Side-chain replacements in a minibinder against a Bifidobacterium endonuclease

The target is an endonuclease from Bifidobacterium, or possibly one domain of it.

Target sequence: MADRKGYARLSNGYWQDKGILKLRRRNPAAALLHVLAISWCSDHATDGRIDEDTLLYVLGATEQDVVDLVASGMLQPAEDEPGMYVLRNYLGPDTRAYIPDSIRLAVYSRDEWKCLRCRSAENLSLDHVHPWSDGGVDSIENFQTLCRSCNSWKGTREIDFRKKVL

Starting binder sequence: GKSEGELRVLDLLRRMAADPRMSAAKKEVLRDLIEEAEKAESDEDFKERVRRVLKKYVPKYMKDNRVMRMMYRLYFYVMEQLA

This is the structural model for those sequences.
């Protein structure tokens, strides 16, 4: 199977983890859900965060599978966001602070799913207009849509493409 | 006919919309997505119709994090299946 987005990490001890082996015996589907969730989070760069709709409808979990995975301690409800879950001991790449999907949608929709500098619809990302390193906040009003290339070009400069003079 | 990716997206949307535990707000968005997606004549038309539906509902549900999150994840799923 061709790998177009990389690989998800599992610890070398996963195959003998007592919690996983116990879960596998009680609910094999929930044990499989754990592996699918790890893969999904790696593929989407969510740093181990996964929402209820993805678990139930995209990954095909039953409500009982989610309950059993939570009871096992391998998945925990996110206290800061109802309907969101966090994988315990997730081994994905180090990522920056989490930005909620609702904020992402609001900004991308406002900007018509296009980079405000080059108009590309591909590889979109959120850019803090006032930089986070200089006290900028994670709010819809402080975000603009830039593709990764334009975001890299901008760096830490404070440039507001939402207010272009053209 | 619909592409395999379009059929996978429609299958997901229909399964979500049929779940009685799905909130009324989510079902409203899902039904509109299904209606527009069924009219699509190509993968590109499908993507554009999805964008139009989501843009319609962002102002209405902007403060409902669960609906907004669902919409964002559905957009991402559409782009993945129709890549």
């Amino acid at each position: 199977m061709a790998d177009r987005k990389g690989y998800a990490r599992l610890s070398n001890g996963y195959w003998q983890d007592k919690g996983i082996l116990k879960l596998r015996r009680r609910n094999p589907a929930a044990a499989l859900l754990h592996v699918l969730a790890i893969s999904w989070c790696s593929d989407h760069a969510t740093d181990g965060r996964i929402d209820e709709d993805t678990l139930l409808y995209v990954l095909g979990a039953t409500e009982q599978d989610v309950v059993d995975l939570v009871a096992s301690g391998m998945l925990q409800p996110a206290e800061d966001e109802p309907g969101m879950y966090v994988l315990r001991n997730y081994l994905g790449p180090d990522t920056r602070a989490y930005i909620p999907d609702s904020i992402r949608l609001a900004v991308y929709s406002r900007d018509e799913w296009k980079c405000l500098r080059c108009r590309s619809a591909e590889n979109l990302s959120l850019d803090h207009v006032h930089p986070w390193s200089d006290g900028g906040v994670d709010s819809i009003e402080n975000f603009q849509t830039l593709c990764r290339s334009c975001n890299s070009w901008k760096g830490t400069r404070e440039i507001d493409f939402r207010k272009k003079v053209l | 006919g619909k592409s395999e990716g379009e059929l996978r997206v429609l299958d997901l949307l229909r399964r979500m919309a049929a779940d009685p535990r799905m909130s009324a707000a989510k079902k409203e968005v899902l039904r509109d997505l299904i209606e527009e997606a069924e009219k699509a004549e190509s993968d590109e038309d499908f993507k554009e119709r999805v964008r139009r539906v989501l843009k319609k509902y962002v102002p209405k549900y902007m403060k409902d994090n669960r609906v907004m999150r669902m919409m964002y994840r559905l957009y991402f799923y559409v782009m993945e299946q129709l890549a």

All structures and changes in binding described here are predictions rather than measurements.

The first mutant, R66S/R69L/Y72L, alters helix 4 of the binder. R66 forms a salt bridge with target E52, R69 pairs with target E52 and E81, and Y72 lies against target D101, R104, L105 and Y108. The combination is computed to be unfavorable, and the starting design remains the template. No reliable bound structure emerges, but the loss of the salt bridges, the aromatic ring or both may be responsible.

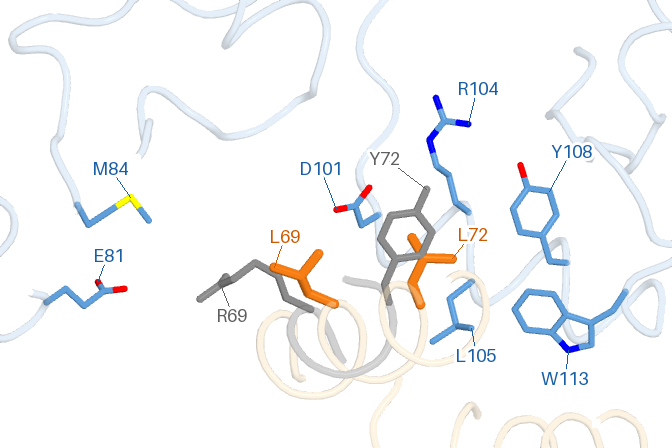
R69L and Y72L near target E81, D101, L105 and Y108, with old side chains gray, new ones orange and target residues blue. Throughout, dashed lines are the polar contacts of just the one model drawn; some don't hold up in repeat predictions, and the text doesn't count them.

In D19Y/Y72K/F76L, the replacements affect a loop aspartate hydrogen-bonded to target Y57, the tyrosine beside target L105 and Y108, and a phenylalanine resting on target H44. This mutant is a poorer predicted binder and is set aside. Its placement is uncertain, although a lysine at binder position 72 would plausibly be repelled by target R104.

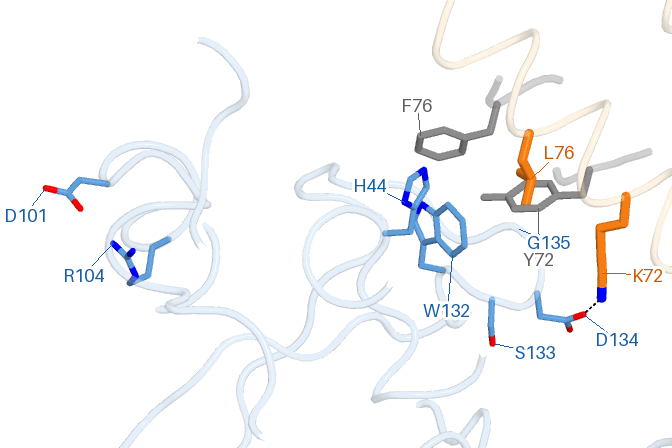
Y72K and F76L with target H44, D101, R104 and W132.

R51S/E80Q replaces a helix 3 arginine that leans on target W113 and a helix 4 glutamate that hydrogen-bonds to target H44, close to the like-charged target D43. The result is a predicted loss, leaving the template unchanged. The new contacts cannot be assigned. Serine may be too short to cover the tryptophan, and any relief from removing the glutamate's charge appears insufficient.

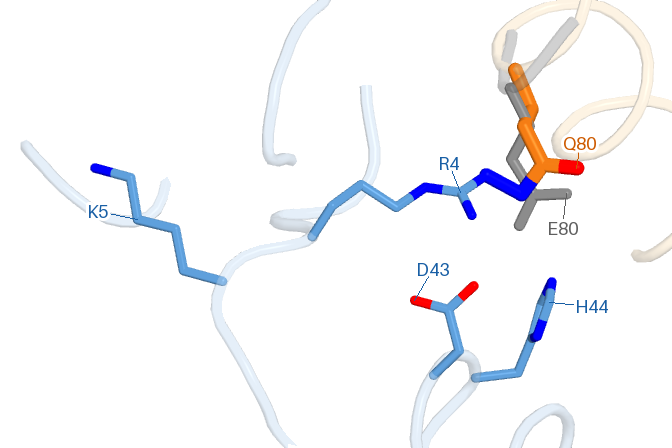
E80Q with target R4, K5, D43 and H44.

N65K/Y72F exchanges an asparagine hydrogen-bonded to target S102 and removes the hydroxyl from the ring that meets target D101, R104, L105 and Y108. The modelled interface improves, and this mutant becomes the template. Binder F72 keeps the same neighbors, K65 only grazes target S102, and binder V58 gains contact with target S109. The ring thus seems sufficient at position 72, though neither replacement can be credited alone.

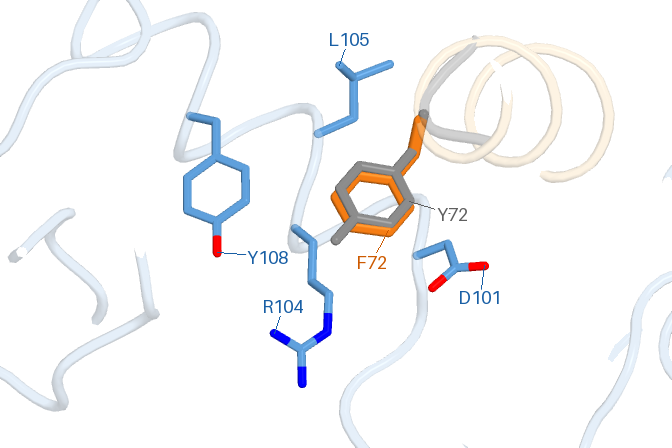
Y72F with target D101, R104, L105 and Y108.

L12Y/R51E enlarges a helix 1 leucine seated against target Y57 and V58, and reverses the charge of the residue on target W113. The modelled interaction gets much weaker, so neither replacement is kept. No dependable arrangement is found. Tyrosine might crowd the leucine's site, while glutamate would bring negative charge near target E112.

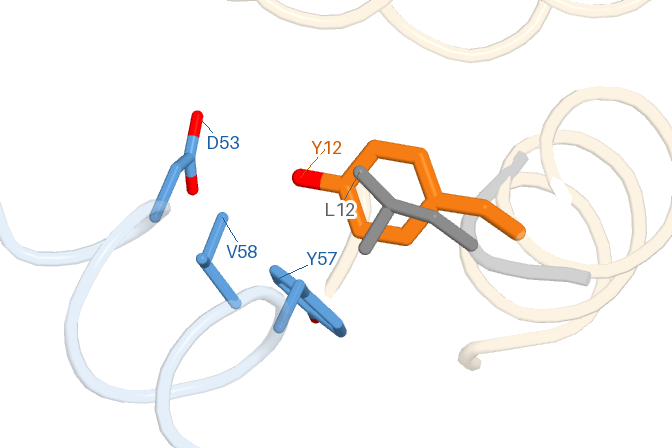
L12Y with target D53, Y57 and V58.

In L12I/R69E/F76L, the original leucine contacts target Y57 and V58, the arginine pairs with target E52 and E81, and the phenylalanine touches target H44. The modelled interface deteriorates, and the template stands. Although the bound geometry is unresolved, repulsion between binder E69 and the surrounding target carboxylates is a reasonable suspect.

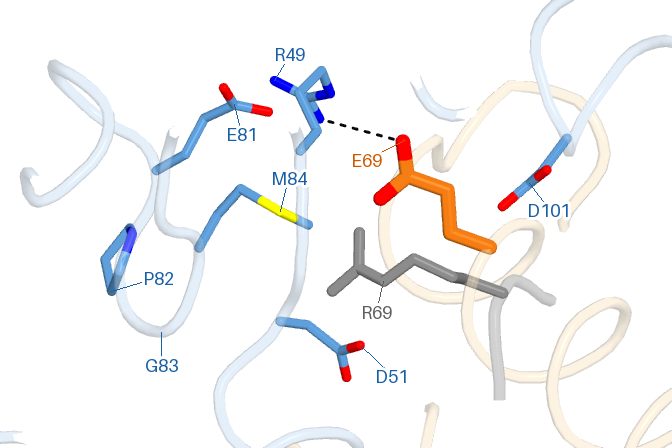
R69E with target D51, E81, P82 and D101.

F72K/R73Q/E80L changes the ring beside target L105 and Y108, an arginine that rests on target W40 and pairs with target D101, and a glutamate that here engages target H44 and R4. A large predicted loss follows, and the mutant is discarded. The binder cannot be placed with confidence, perhaps because helix 4 gives up aromatic packing and polar partners at the same time.

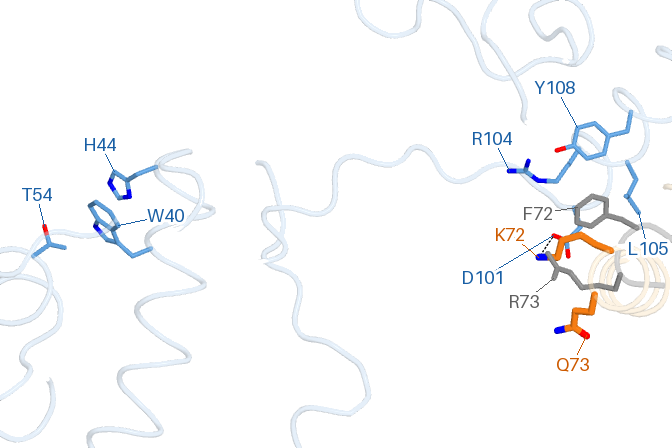
F72K and R73Q with target W40, D101, R104, L105 and Y108.

A18S/R51M/F76M involves a helix 1 alanine with no persistent target contact, the arginine on target W113 and the phenylalanine on target H44. It is computed to be strongly favorable and becomes the template. Binder M51 still covers target W113, whereas S18 and M76 have no stable partners. Binder Y75 gains target Y108, binder V58 leaves target S109, and binder E80 is no longer close to target D43. Methionine may suit the tryptophan by offering a long, uncharged side chain, but these neighboring adjustments could matter as much.

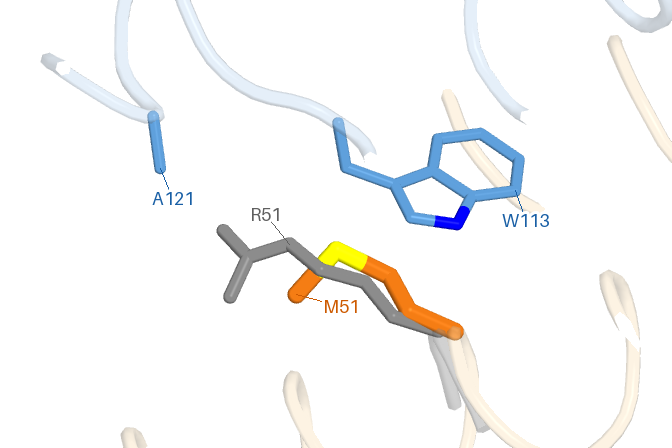
R51M with target W113 and A121.

R66W/R73N removes the arginine that meets target E52 and P82, along with the one that meets target W40 and D101. The mutant is a much poorer predicted binder and is not retained. It yields no trustworthy complex. Neither new side chain can form a salt bridge, which probably matters on this acidic surface.

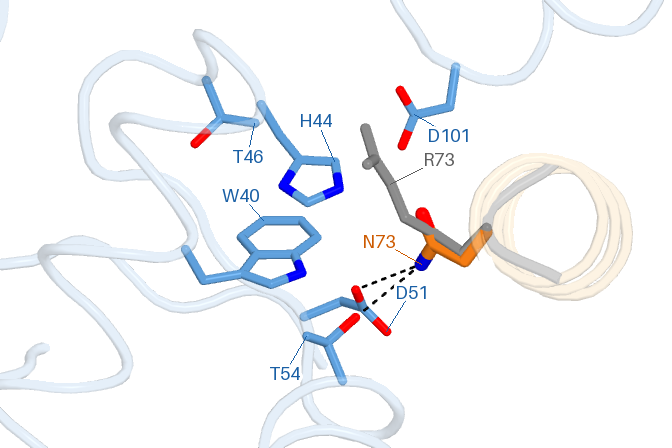
R73N with target W40, H44, D51 and D101.

In M70Q/F72D/R73Q, the methionine only brushes target D53, while the phenylalanine and arginine both contact target D101, with the ring also reaching target R104, L105 and Y108. The modelled interface deteriorates sharply, and the template is kept. With no reliable geometry to inspect, a likely explanation is that binder D72 sacrifices nonpolar packing and puts an acid beside target D101 just as that residue loses its arginine partner.

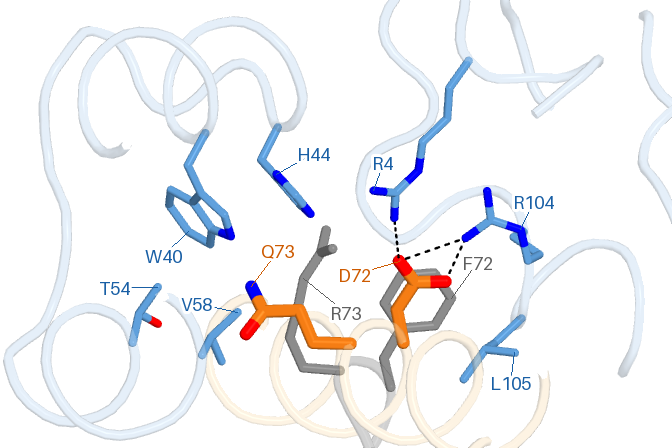
F72D and R73Q with target W40, H44, R104 and L105.

R21K/R66N/R69K alters arginines paired, respectively, with target E63, with target E52, and with target E52 and E81. These replacements are computed to be strongly unfavorable and are dropped. The binding mode is uncertain. Lysine preserves charge but not arginine's hydrogen-bonding geometry, and asparagine loses the charge at binder position 66 altogether, so either effect could contribute.

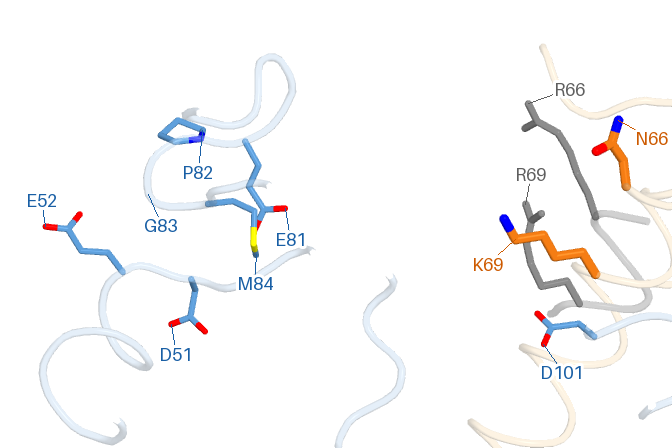
R69K and R66N with target D51, E52, E81, P82 and D101.

R15I/K26R replaces a helix 1 arginine hydrogen-bonded to the backbone of target Y57 and a helix 2 lysine bridging target E52 and D53. Predicted binding is essentially unchanged, and the template stays as it is. Binder I15 lies against target Y57, R26 pairs with target D53 alone, and contact with target D51 passes from binder R69 to R73. New nonpolar packing may offset the polar interactions given up.

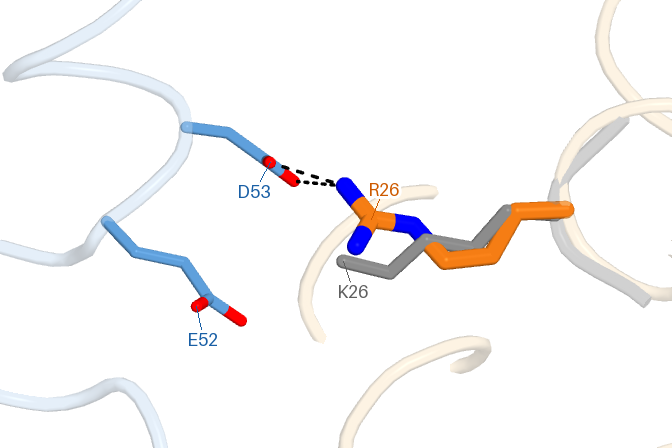
K26R with target E52 and D53.

In L13I/R69S/M79E, the leucine has no lasting target contact and the methionine only skims target A121 and E122. The arginine pairs with target E52 and E81, hydrogen-bonds to the backbone of target P82, and touches target D51, G83 and D101. The modelled interaction gets stronger, and all three replacements enter the template. Binder S69 hydrogen-bonds to target D101, binder K65 now reaches target P82 and the backbone of target D80, and binder K55 meets target S109. I13 and E79 make little or no contact. A small polar residue at position 69 may leave room for K65 to engage the target loop, although the serine's contribution is not isolated.

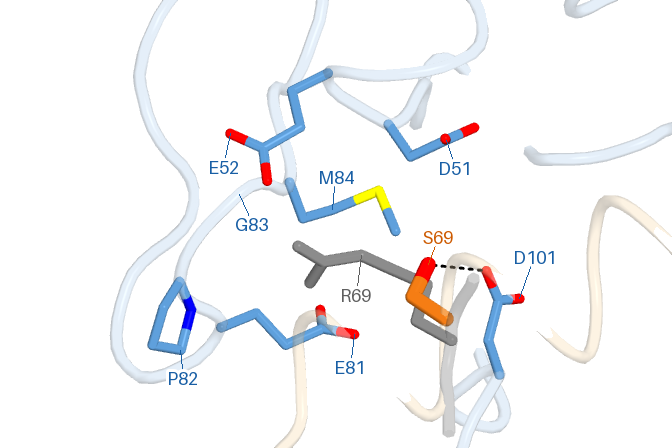
R69S with target E52, E81, P82 and D101.

P20E/R31E/K63E places glutamates in two binder loops and in helix 2, at positions with no consistent target partner. The outcome is a predicted gain, and the mutant is adopted as the template. The glutamates likewise form no steady contacts, so direct interactions do not explain the result.

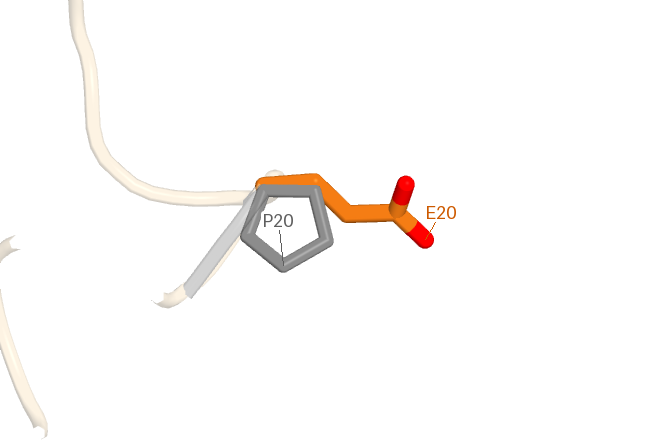
P20E, with no target residue near enough to be drawn.

K26F/Y77Q replaces the lysine paired with target E52 and D53 and a helix 4 tyrosine in marginal contact with target V58. The predicted loss is large, and the template is retained. Neither new residue engages the target, and the binder shifts, separating its L12 from target Y57 and V58 and its R15 from the Y57 backbone. The lysine's salt bridges may help hold neighboring helix 1 in place, though the tyrosine could also have a supporting role.

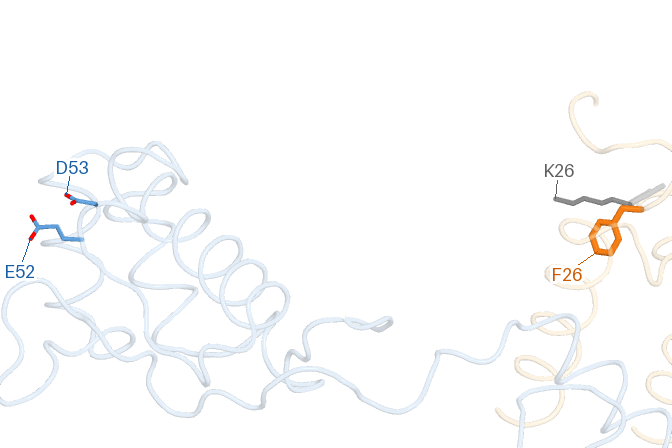
K26F with target E52 and D53.

In R15H/M16H/K26R, the arginine bonds to the backbone of target Y57, the methionine sits against target D53 and Y57, and the lysine pairs with target E52 and D53. The modelled interaction becomes far weaker, and the replacements are not carried forward. The binder moves, none of the new residues holds a contact, and binder L12 and D19 lose interactions with target Y57. Because K26R is tolerated alongside R15I in an earlier template, the histidines are the likelier cause.

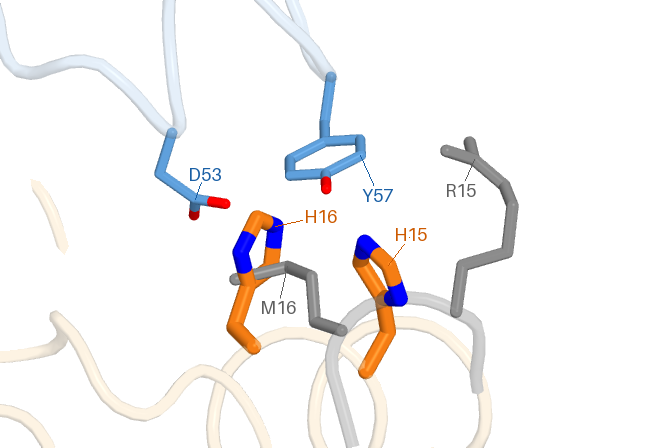
M16H and R15H with target D53 and Y57.

The best design overall carries L13I/A18S/P20E/R31E/R51M/K63E/N65K/R69S/Y72F/F76M/M79E. It is a far better predicted binder than the starting design, and its interface is modelled with confidence.

Final binder sequence: GKSEGELRVLDLIRRMASDERMSAAKKEVLEDLIEEAEKAESDEDFKERVMRVLKKYVPKYMEDKRVMSMMFRLYMYVEEQLA

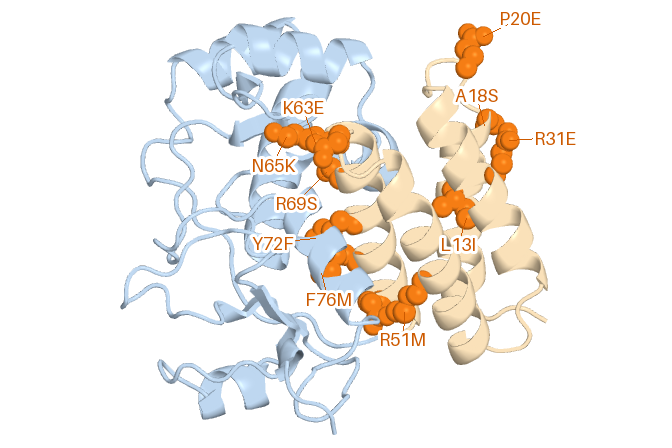
The whole final complex, with the target pale blue, the binder pale orange and side chains that differ from the start shown as orange spheres.

The predictions favor a binder that covers the target's exposed nonpolar side chains and supplies positive charge to selected carboxylates. Since every mutant combines replacements, preferences at single positions remain inferences. On helix 4, the favored residues are an aromatic at position 72 against target L105 and Y108, and arginines at 66 and 73 for target E52 and D101. Serine at 69 together with lysine at 65 suits target D101 and the loop around target P82. Binder V58, M68 and M71 surround target L105, while methionine at 51 joins binder L54 and Y75 on target W113. Binder K55 pairs with target E112, and binder E80 hydrogen-bonds to target H44, whereas position 76 need not be aromatic.

Around target Y57, the predictions favor keeping binder L12, M16 and M22 for packing and D19 for its hydrogen bond, with basic residues at 21 and 26 facing target E63 and the E52 and D53 pair. Binder position 15 appears to accept either arginine or isoleucine. The changes to avoid, each seen only in combinations with predicted losses, are a charged or aliphatic residue at 72, neutral residues at 66, 73 or 80, glutamate at 51 or 69, serine at 51, aromatic residues at 12 or 26, and histidines at 15 and 16.